# Fitting a nanobody to a charged helix on a methyltransferase

How does a binder grip a surface whose side chains are mostly at home in water? This site, on a SAM-dependent methyltransferase from a Marinilabiliales bacterium, is largely helical, with arginines, a lysine and small polar residues around an isoleucine. Covering polar groups costs them their contact with water, and a binder has to offer something in return.

Target sequence: MSTHSSRENHWNKIYNTKDTTKVSWFQENPSIALELLGKFDIAKTSKIIDVGGGDSRLIDKLIELDYQDVTVLDISRSAINKSRIRLGDDAKKVEWLVVDAAKFKPSTKYDFWYDRAAFHFLTDDDEIDYYINNLNNNITKGGMLILATFSIEGPDQCSGLNIKQYSEKSLNEKLKKHFTKEECFYHDHITPSGGKQNFIYCCFRKK

Starting nanobody (VHH): EVQLVESGGGLVQAGGSLRLSCVASGIITDDNLMAWYRQPPGNERDWVATIFQDLTSYADSVKGRFTVSRDNAKNTLYLQMNSLEPEDTATYYCWDDEENIWGQGTLVTVSS

Computed backbone of the complex, before any changes:
């Protein structure tokens, strides 16, 4: 109860009080996500979920590129509402889920599951296991999973919260029973203030 | 339980102005996402403007002419409509996202 309420309260406070173009995780152009959609030949009709994508610009690009079945999940209603107002009438084209990823109960399976910097806020083993179980059960066979987290070379905190860093090995160990690793690579995200955050991106295909 | 009531509609000459009000029976705050829609005669309901916190967004057809605002102390959402055109003739509806409720509408008629 208190851990989940604390996380929800934290993120709502951030999005209620800060210019989201100035937060460290902001990406004006989410080029890596778009490149991976192309690389893995994700059809415009594929069922896509962006986990932790509340005020991300990825949804703007997905709509622009005519992806037809997009879900955005975020724990912060305020983050989601910022995206909804930015998108105007186009917001009706998106399924918006205000829910903690650690409690998410999918009603369907996804063809492309994208999580940049949401999963790594789960530091409790029970919450991590729950999330992994959702990946195992709710991604279609042959579907793609993209996890992007701070690497072992990256920060161990974000927004004043602890995060769990990952390596290619540690992500693969959690996922190999039901997923085949397609590739992993490192990328430095440049924050709006000019700082560097090292990410690992790992791409998995559901068996 | 929460009700929305629009007012301020009427007949106006092209080029004129009107201000619509939408009074909520419950408390509204900056955390409410609220919007104005309009339904021209014989057509579907079209989005006009949205407000959330200090952010606003407008349909292309009304940008620069319409301004959405709210007064939380009065539980009231406003739509200031300037430089009205005959194409703005419609029933205007207020919508609250949190309760997913609509007002009953107020008719605006813009004559040439």
């Amino acid at each position: 109860m208190s851990t989940h309420s604390s996380r929800e309260n934290h993120w709502n406070k951030i999005y209620n009080t800060k210019d989201t173009t100035k937060v460290s995780w902001f990406q004006e152009n989410p080029s890596i996500a778009l490149e991976l959609l192309g690389k893995f030949d994700i059809a415009k009709t594929s069922k896509i979920i962006d986990v932790g994508g509340g005020d991300s610009r990825l949804i703007d690009k997905l709509i622009e590129l005519d992806y037809q079945d997009v879900t955005v999940l975020d724990i912060s209603r305020s983050a989601i509402n910022k995206s909804r107002i930015r998108l105007g009438d186009d917001a009706k084209k998106v399924e918006w889920l205000v829910v903690d990823a650690a409690k998410f109960k999918p009603s369907t399976k996804y063809d492309f599951w994208y999580d940049r910097a949401a999963f790594h806020f789960l530091t409790d083993d029970d919450e991590i296991d729950y999330y992994i179980n959702n990946l195992n059960n709710n991604i279609t066979k042959g579907g793609m999973l993209i996890l992007a987290t701070f690497s072992i070379e990256g920060p161990d905190q974000c927004s004043g919260l602890n995060i769990k860093q990952y390596s290619e090995k540690s992500l693969n160990e959690k996922l190999k029973k039901h997923f085949t690793k397609e590739e992993c690579f490192y990328h430095d995200h440049i924050t709006p203030s000019g700082g560097k955050q090292n990410f690992i991106y790992c791409c998995f295909r559901k068996k | 339980e929460v009700q929305l009531v629009e007012s301020g509609g009427g007949l106006v000459q092209a080029g004129g102005s009107l201000r619509l009000s939408c009074v909520a029976s419950g408390i509204i705050t900056d955390d409410n996402l609220m919007a104005w829609y309009r339904q021209p005669p014989g057509n579907e309901r079209d989005w006009v403007a949205t407000i959330f916190q200090d952010l606003t967004s407008y349909a292309d057809s009304v940008k620069g002419r319409f301004t959405v605002s709210r007064d939380n102390a009065k539980n009231t959402l406003y739509l200031q409509m300037n430089s009205l055109e005959p194409e703005d003739t419609a029933t205007y509806y207020c919508w609250d996202d949190e309760e997913n409720i609509w007002g009953q509408g107020t008719l605006v008629t813009v004559s040439s």

Residues are numbered sequentially along each chain, not by an antibody convention. All structures and effects on binding come from a computer model's assessment of the interface, not from measurement. Each round makes one mutation in the working design, the best so far, which is initially the starting nanobody.

## Round 1: L55E

Q: Leu55, in the binder's CDR2 loop, rests against target Ile85. What happens when it becomes glutamate?

A: Predicted binding is weaker, so Leu55 stays. Glu55 still meets target Ile85, and binder Phe52 now does too. The glutamate gains no salt bridge, however, so it probably pays for bringing a charge beside a hydrocarbon side chain.

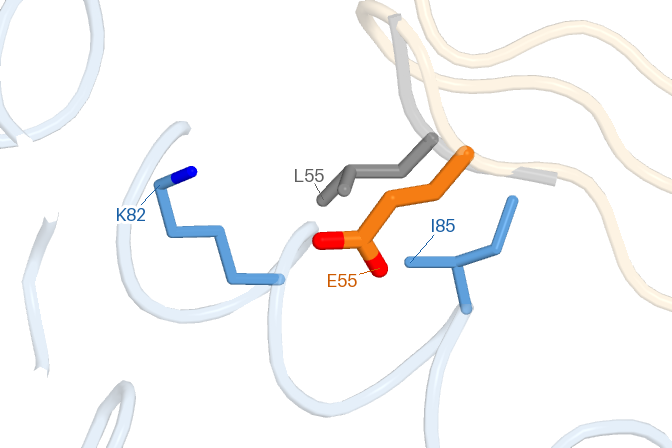
L55E beside target Lys82 and Ile85, with the old side chain in gray, the new one in orange and target residues in blue. The close-ups each come from a single predicted structure, whose polar contacts are dashed; the description keeps to bonds found in a majority of the models.

## Round 2: W95E

Q: Trp95, in the binder's CDR3, only grazes target Arg84. How does a negatively charged glutamate fare here?

A: It scores below the working design and is dropped. Glu95 makes no lasting contact with the target, although binder Glu98 gains a salt bridge to target Arg77. The contacts do not explain the decline; perhaps the tryptophan supports the shape of CDR3.

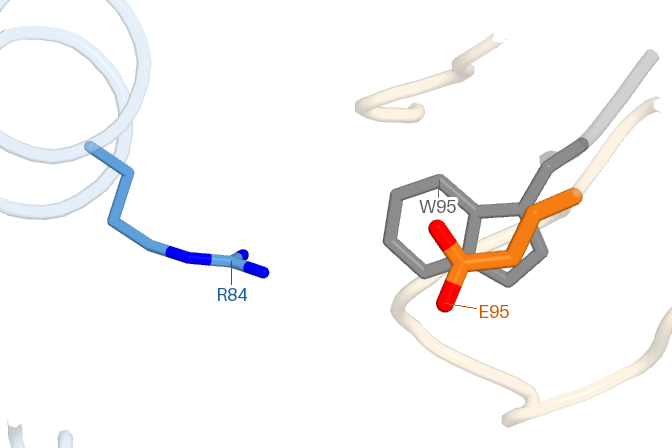
W95E shown with target Arg84.

## Round 3: F52S

Q: The ring of binder Phe52, in CDR2, lies across target Ser78, Asn81 and Lys82. What does a small, polar serine do among these polar neighbors?

A: Serine weakens predicted binding, and Phe52 is retained. The model cannot place this variant reliably, so its contacts are unknown. A broad ring can cover the backbone and carbon atoms even of polar residues, and serine likely gives up that coverage.

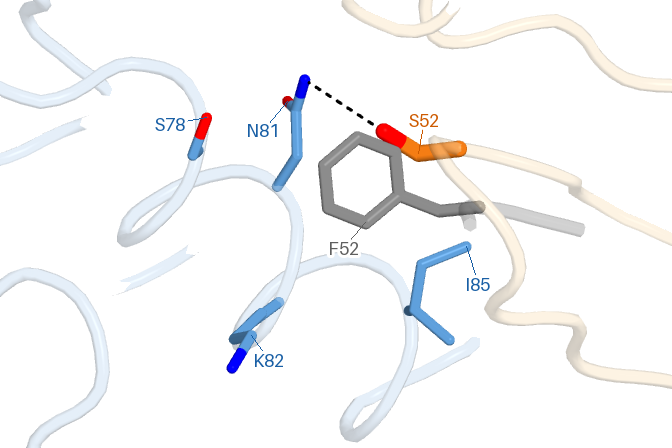
F52S with target Ser78, Asn81, Lys82 and Ile85.

## Round 4: T50W

Q: Binder Thr50, also in CDR2, touches target Ile85. What follows from putting the much larger tryptophan here?

A: The variant scores about level with the working design, which keeps Thr50. Trp50 reaches target Arg84, Ile85 and Ala91. Binder Leu33 and Phe52 pick up contact with target Ile85, while binder Leu55 loses it. The gains and the loss may cancel: a longer list of contacts need not mean a better interface.

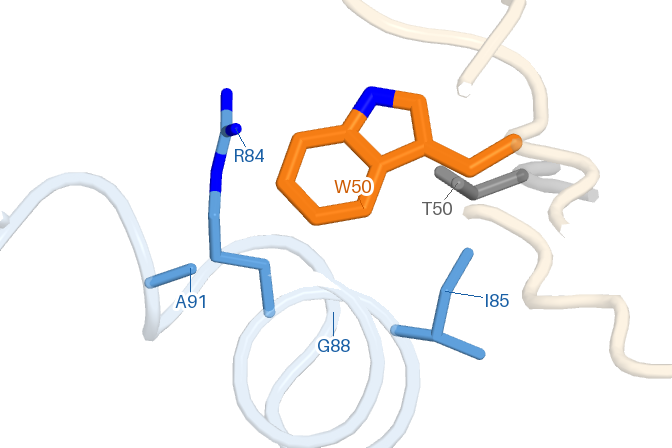
T50W among target Arg84, Ile85, Gly88 and Ala91.

## Round 5: F52D

Q: Binder Phe52 covers target Ser78, Asn81 and the positively charged Lys82. How does aspartate compare?

A: Predicted binding is far weaker, and the mutation is discarded. No dependable bound arrangement emerges. Aspartate presumably loses the ring's packing and adds a charge that is costly to take out of water, a cost that a nearby lysine does not automatically repay.

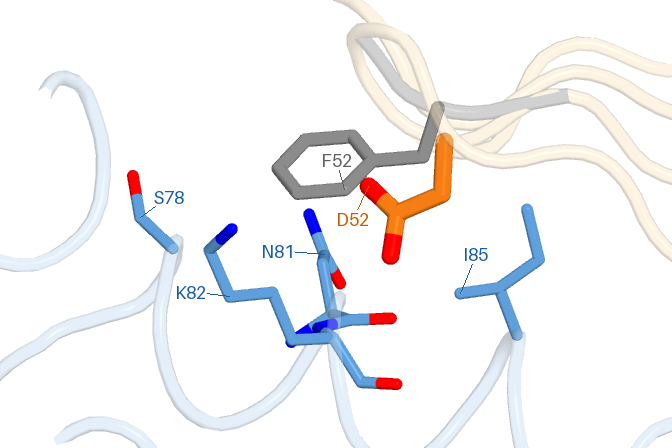
F52D laid onto the earlier design's pose, with target Ser78, Asn81, Lys82 and Ile85.

## Round 6: L55W

Q: Binder Leu55 makes a hydrophobic contact with target Ile85. What is the effect of tryptophan, with its larger nonpolar surface?

A: This variant scores far below the working design, so leucine remains. Its position on the target is uncertain. One plausible reading is that the rigid double ring cannot fit the space that leucine occupies.

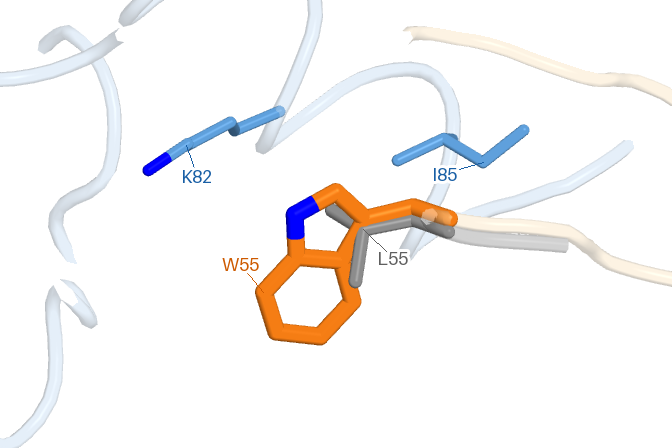
L55W near target Lys82 and Ile85.

## Round 7: L55F

Q: Phenylalanine offers a smaller ring with no polar atom. What if it replaces binder Leu55 against target Ile85?

A: Again predicted binding is much weaker, and Leu55 stays. The model settles on no convincing complex. With both aromatics faring badly, hydrophobicity alone seems insufficient here, and a flat, bulky shape may be the obstacle.

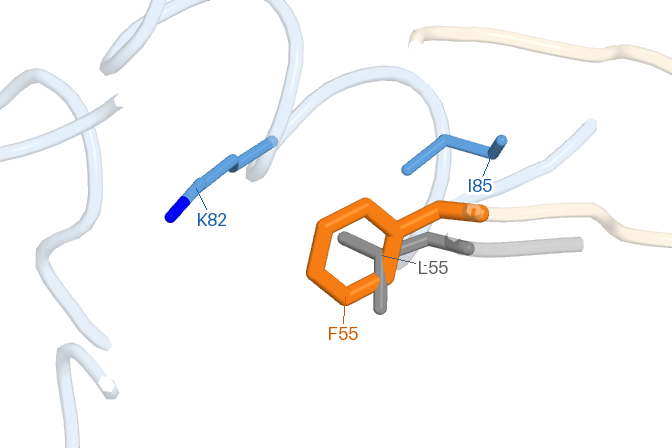
L55F alongside target Lys82 and Ile85.

## Round 8: T56R

Q: Thr56, in the binder's CDR2, makes only glancing contact with target Ile85. How does the design respond to a long, positively charged arginine?

A: Predicted binding is essentially unchanged, and threonine is kept. Arg56 brushes target Ile85 just as lightly. The side chain probably points mostly into solvent, where extra length neither helps nor interferes.

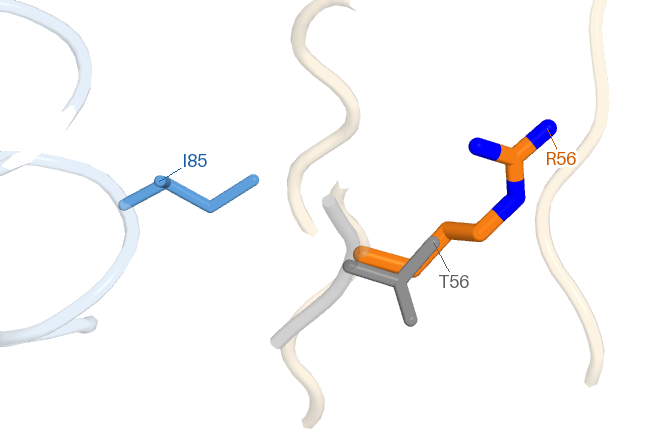
T56R shown with target Ile85.

## Round 9: T56D

Q: Suppose binder Thr56, at the fringe of target Ile85, becomes a short, negatively charged aspartate. What is the result?

A: The design scores far below the working design and is set aside. It has no trustworthy pose, and the faint original contact does not explain so large a drop. Aspartate holds its charge close to the backbone and might disturb the conformation of CDR2.

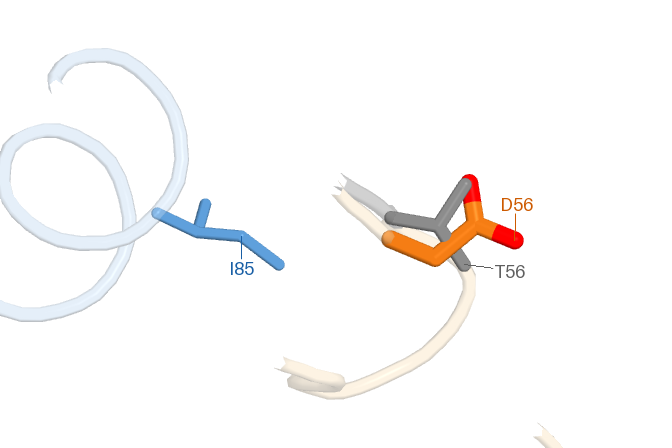
T56D next to target Ile85.

## Round 10: L55M

Q: Methionine is nonpolar, unbranched and flexible. How does it do in place of binder Leu55, which leans on target Ile85?

A: The two score about the same, so the working design keeps leucine. Met55 holds the contact with target Ile85 and also reaches Lys82. Taken together, the variants here suggest a need for an uncharged, nonaromatic side chain of roughly leucine's size.

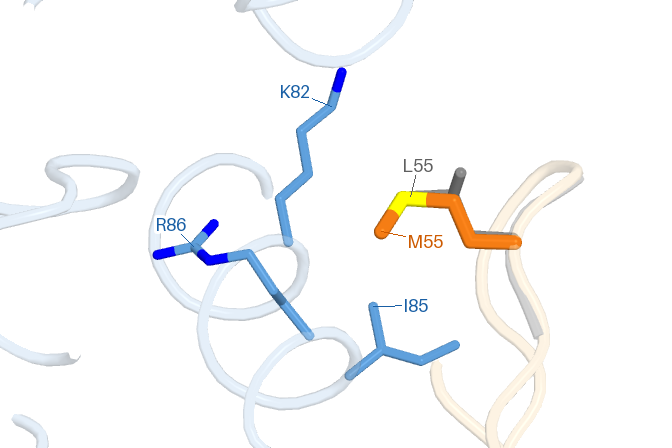
L55M with target Lys82, Ile85 and Arg86.

## Round 11: T50I

Q: Binder Thr50 sits against target Ile85. Isoleucine keeps threonine's branching but trades its hydroxyl for hydrocarbon. Which way does the prediction go?

A: Predicted binding is weaker, leaving Thr50 in place. The model gives no clear placement from which to read contacts. Size alone is an unlikely cause, as is loss of the hydroxyl, because tryptophan is tolerated. Isoleucine's particular shape may fit poorly, but that is conjecture.

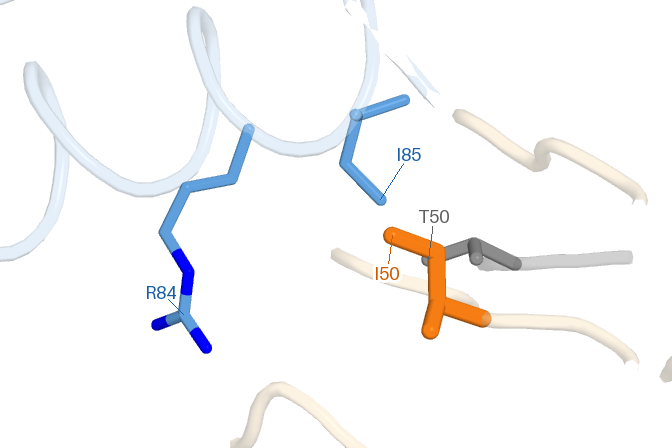
T50I beside target Arg84 and Ile85.

## Round 12: D97W

Q: Asp97, in the binder's CDR3, forms a salt bridge with target Arg84. Aromatic rings can stack on arginine, so how does tryptophan compare as a partner?

A: It scores far below aspartate and is not carried forward. The bound arrangement becomes uncertain. Losing the charge pair is a likely cause, though this mutation cannot separate that loss from the added bulk.

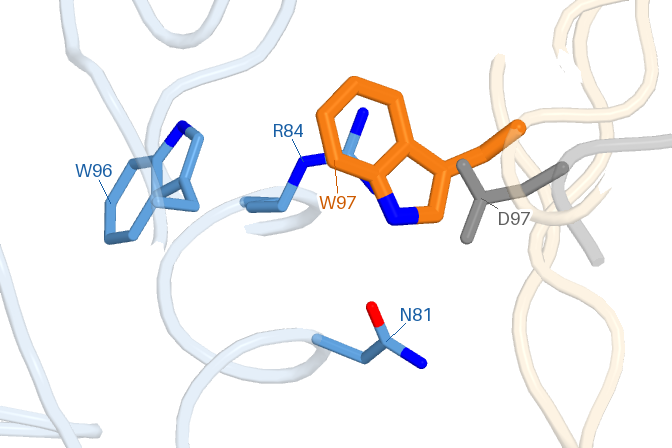
D97W with target Asn81, Arg84 and Trp96.

## Round 13: D97Q

Q: Glutamine can form hydrogen bonds but carries no charge. What happens when it replaces binder Asp97 opposite target Arg84?

A: Predicted binding is far weaker here too, and Asp97 stays. No reliable pose is found. Since a modest polar residue and a large aromatic one both do badly, the negative charge is probably what this position contributes.

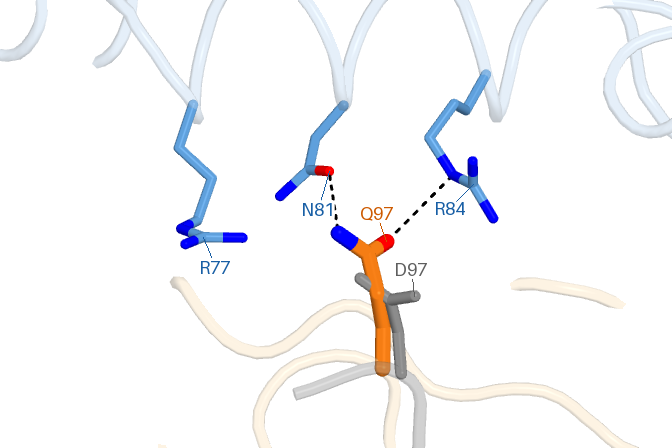
D97Q with target Arg77, Asn81 and Arg84.

## Round 14: F52Q

Q: Binder Phe52 spans target Ser78, Asn81 and Lys82. What about glutamine, which is neutral and reaches farther than serine or aspartate?

A: The variant scores far below the working design, so Phe52 remains. The model is again unsure where the nanobody sits. Three polar replacements have now lost ground, which suggests that this patch is better served by a broad nonpolar face than by potential hydrogen bonds.

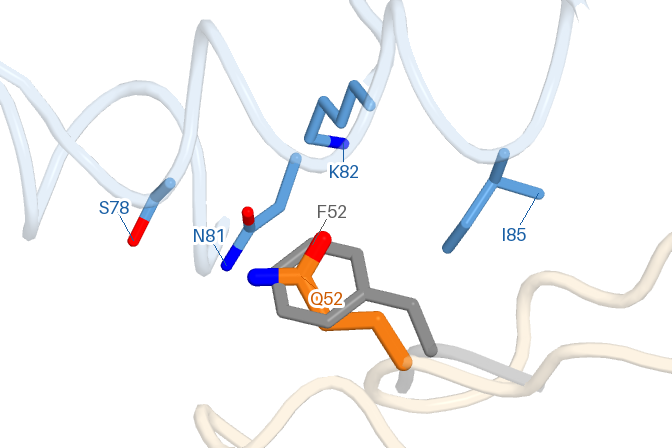
F52Q among target Ser78, Asn81, Lys82 and Ile85.

## Round 15: L33F

Q: Leu33, in the binder's CDR1, nestles against target Asn81 and Arg84. What does exchanging leucine for phenylalanine do at this position?

A: Predicted binding is stronger, and L33F enters the working design. Phe33 keeps the contacts with target Asn81 and Arg84 and extends to Ile85, while binder Phe52 loses touch with target Lys82. Residues three or four apart share a face of a helix, and the ring likely covers that face more fully than leucine does. The same exchange scores far lower at binder position 55, so the surroundings matter as much as the side chain.

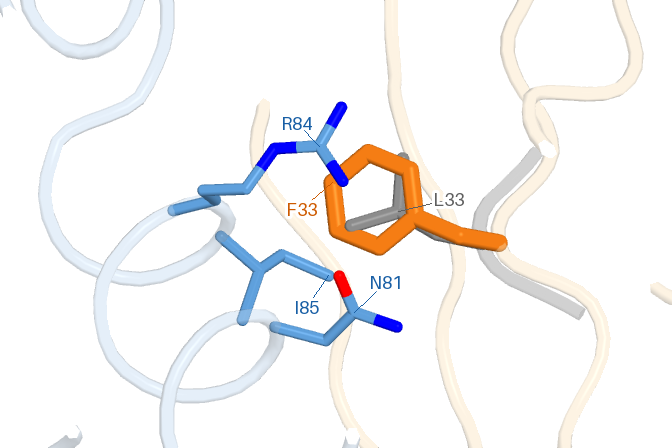
L33F beside target Asn81, Arg84 and Ile85.

## Round 16: S57K

Q: Ser57, in the binder's CDR2, touches target Ile85 and hydrogen-bonds to its backbone. With Phe33 now in place, what does lysine do here?

A: It scores above the working design, so S57K is carried forward with L33F. Lys57 still lies against target Ile85, but its hydrogen bond goes to the backbone of target Arg86. Its carbon chain probably supplies packing while its amino group reaches a backbone carbonyl. No salt bridge appears, so reach may matter more than charge pairing.

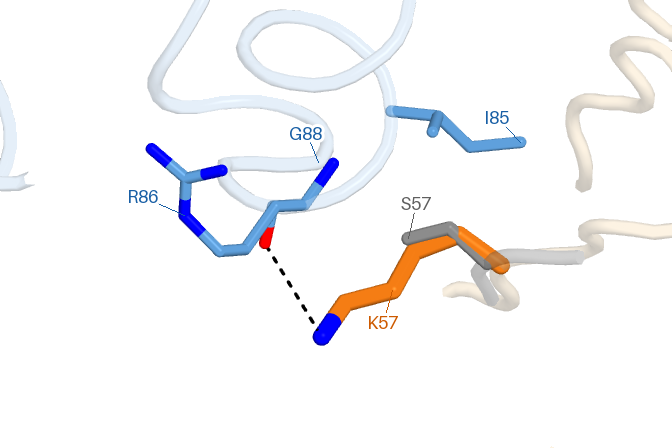
S57K with target Ile85, Arg86 and Gly88.

## The resulting design: L33F and S57K

The best design overall carries L33F and S57K. Its predicted binding is far stronger than that of the starting nanobody, although the modelled interface is only moderately certain.

Final sequence: EVQLVESGGGLVQAGGSLRLSCVASGIITDDNFMAWYRQPPGNERDWVATIFQDLTKYADSVKGRFTVSRDNAKNTLYLQMNSLEPEDTATYYCWDDEENIWGQGTLVTVSS

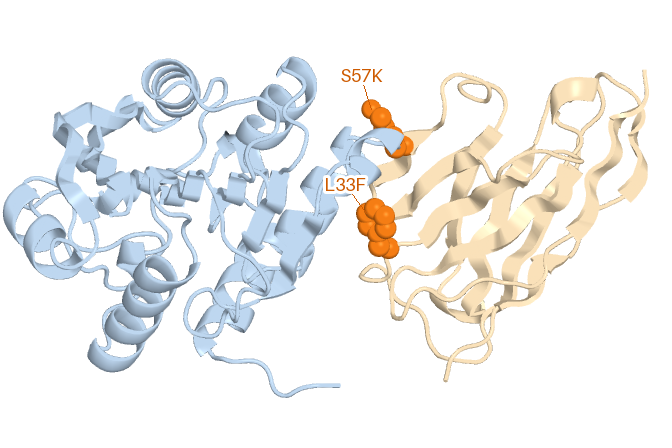
The whole final complex, with the target in pale blue, the binder in pale orange and the side chains changed by L33F and S57K as orange spheres.

## What this target wants from a binder

The predictions favor a binder that surrounds target Ile85 with well-fitted side chains and pairs target Arg84 with a negative charge. Binder Phe33, Thr50, Leu55 and Lys57 supply the packing, and Asp97 supplies the charge. Binder Phe52 continues the coverage along the helix, over target Ser78 and Asn81. Binder Trp47, in the framework, rests on target Gly88 and Asp89, and binder Gln53 hydrogen-bonds to target Asn16, but neither is tested by mutation.

On the binder, the favored choices are aromatic rings at 33 and 52, leucine or methionine at 55, aspartate at 97, and at 57 a long hydrogen-bond donor such as lysine. Tryptophan at 50 and arginine at 56 are tolerated without clear benefit.

The predictions argue against polar replacements at binder position 52, rings or glutamate at 55, isoleucine at 50 and neutral residues at 97. They also discourage adding acids simply because the target helix is rich in positive charge: new carboxylates at binder positions 52, 55, 56 and 95 all weaken predicted binding.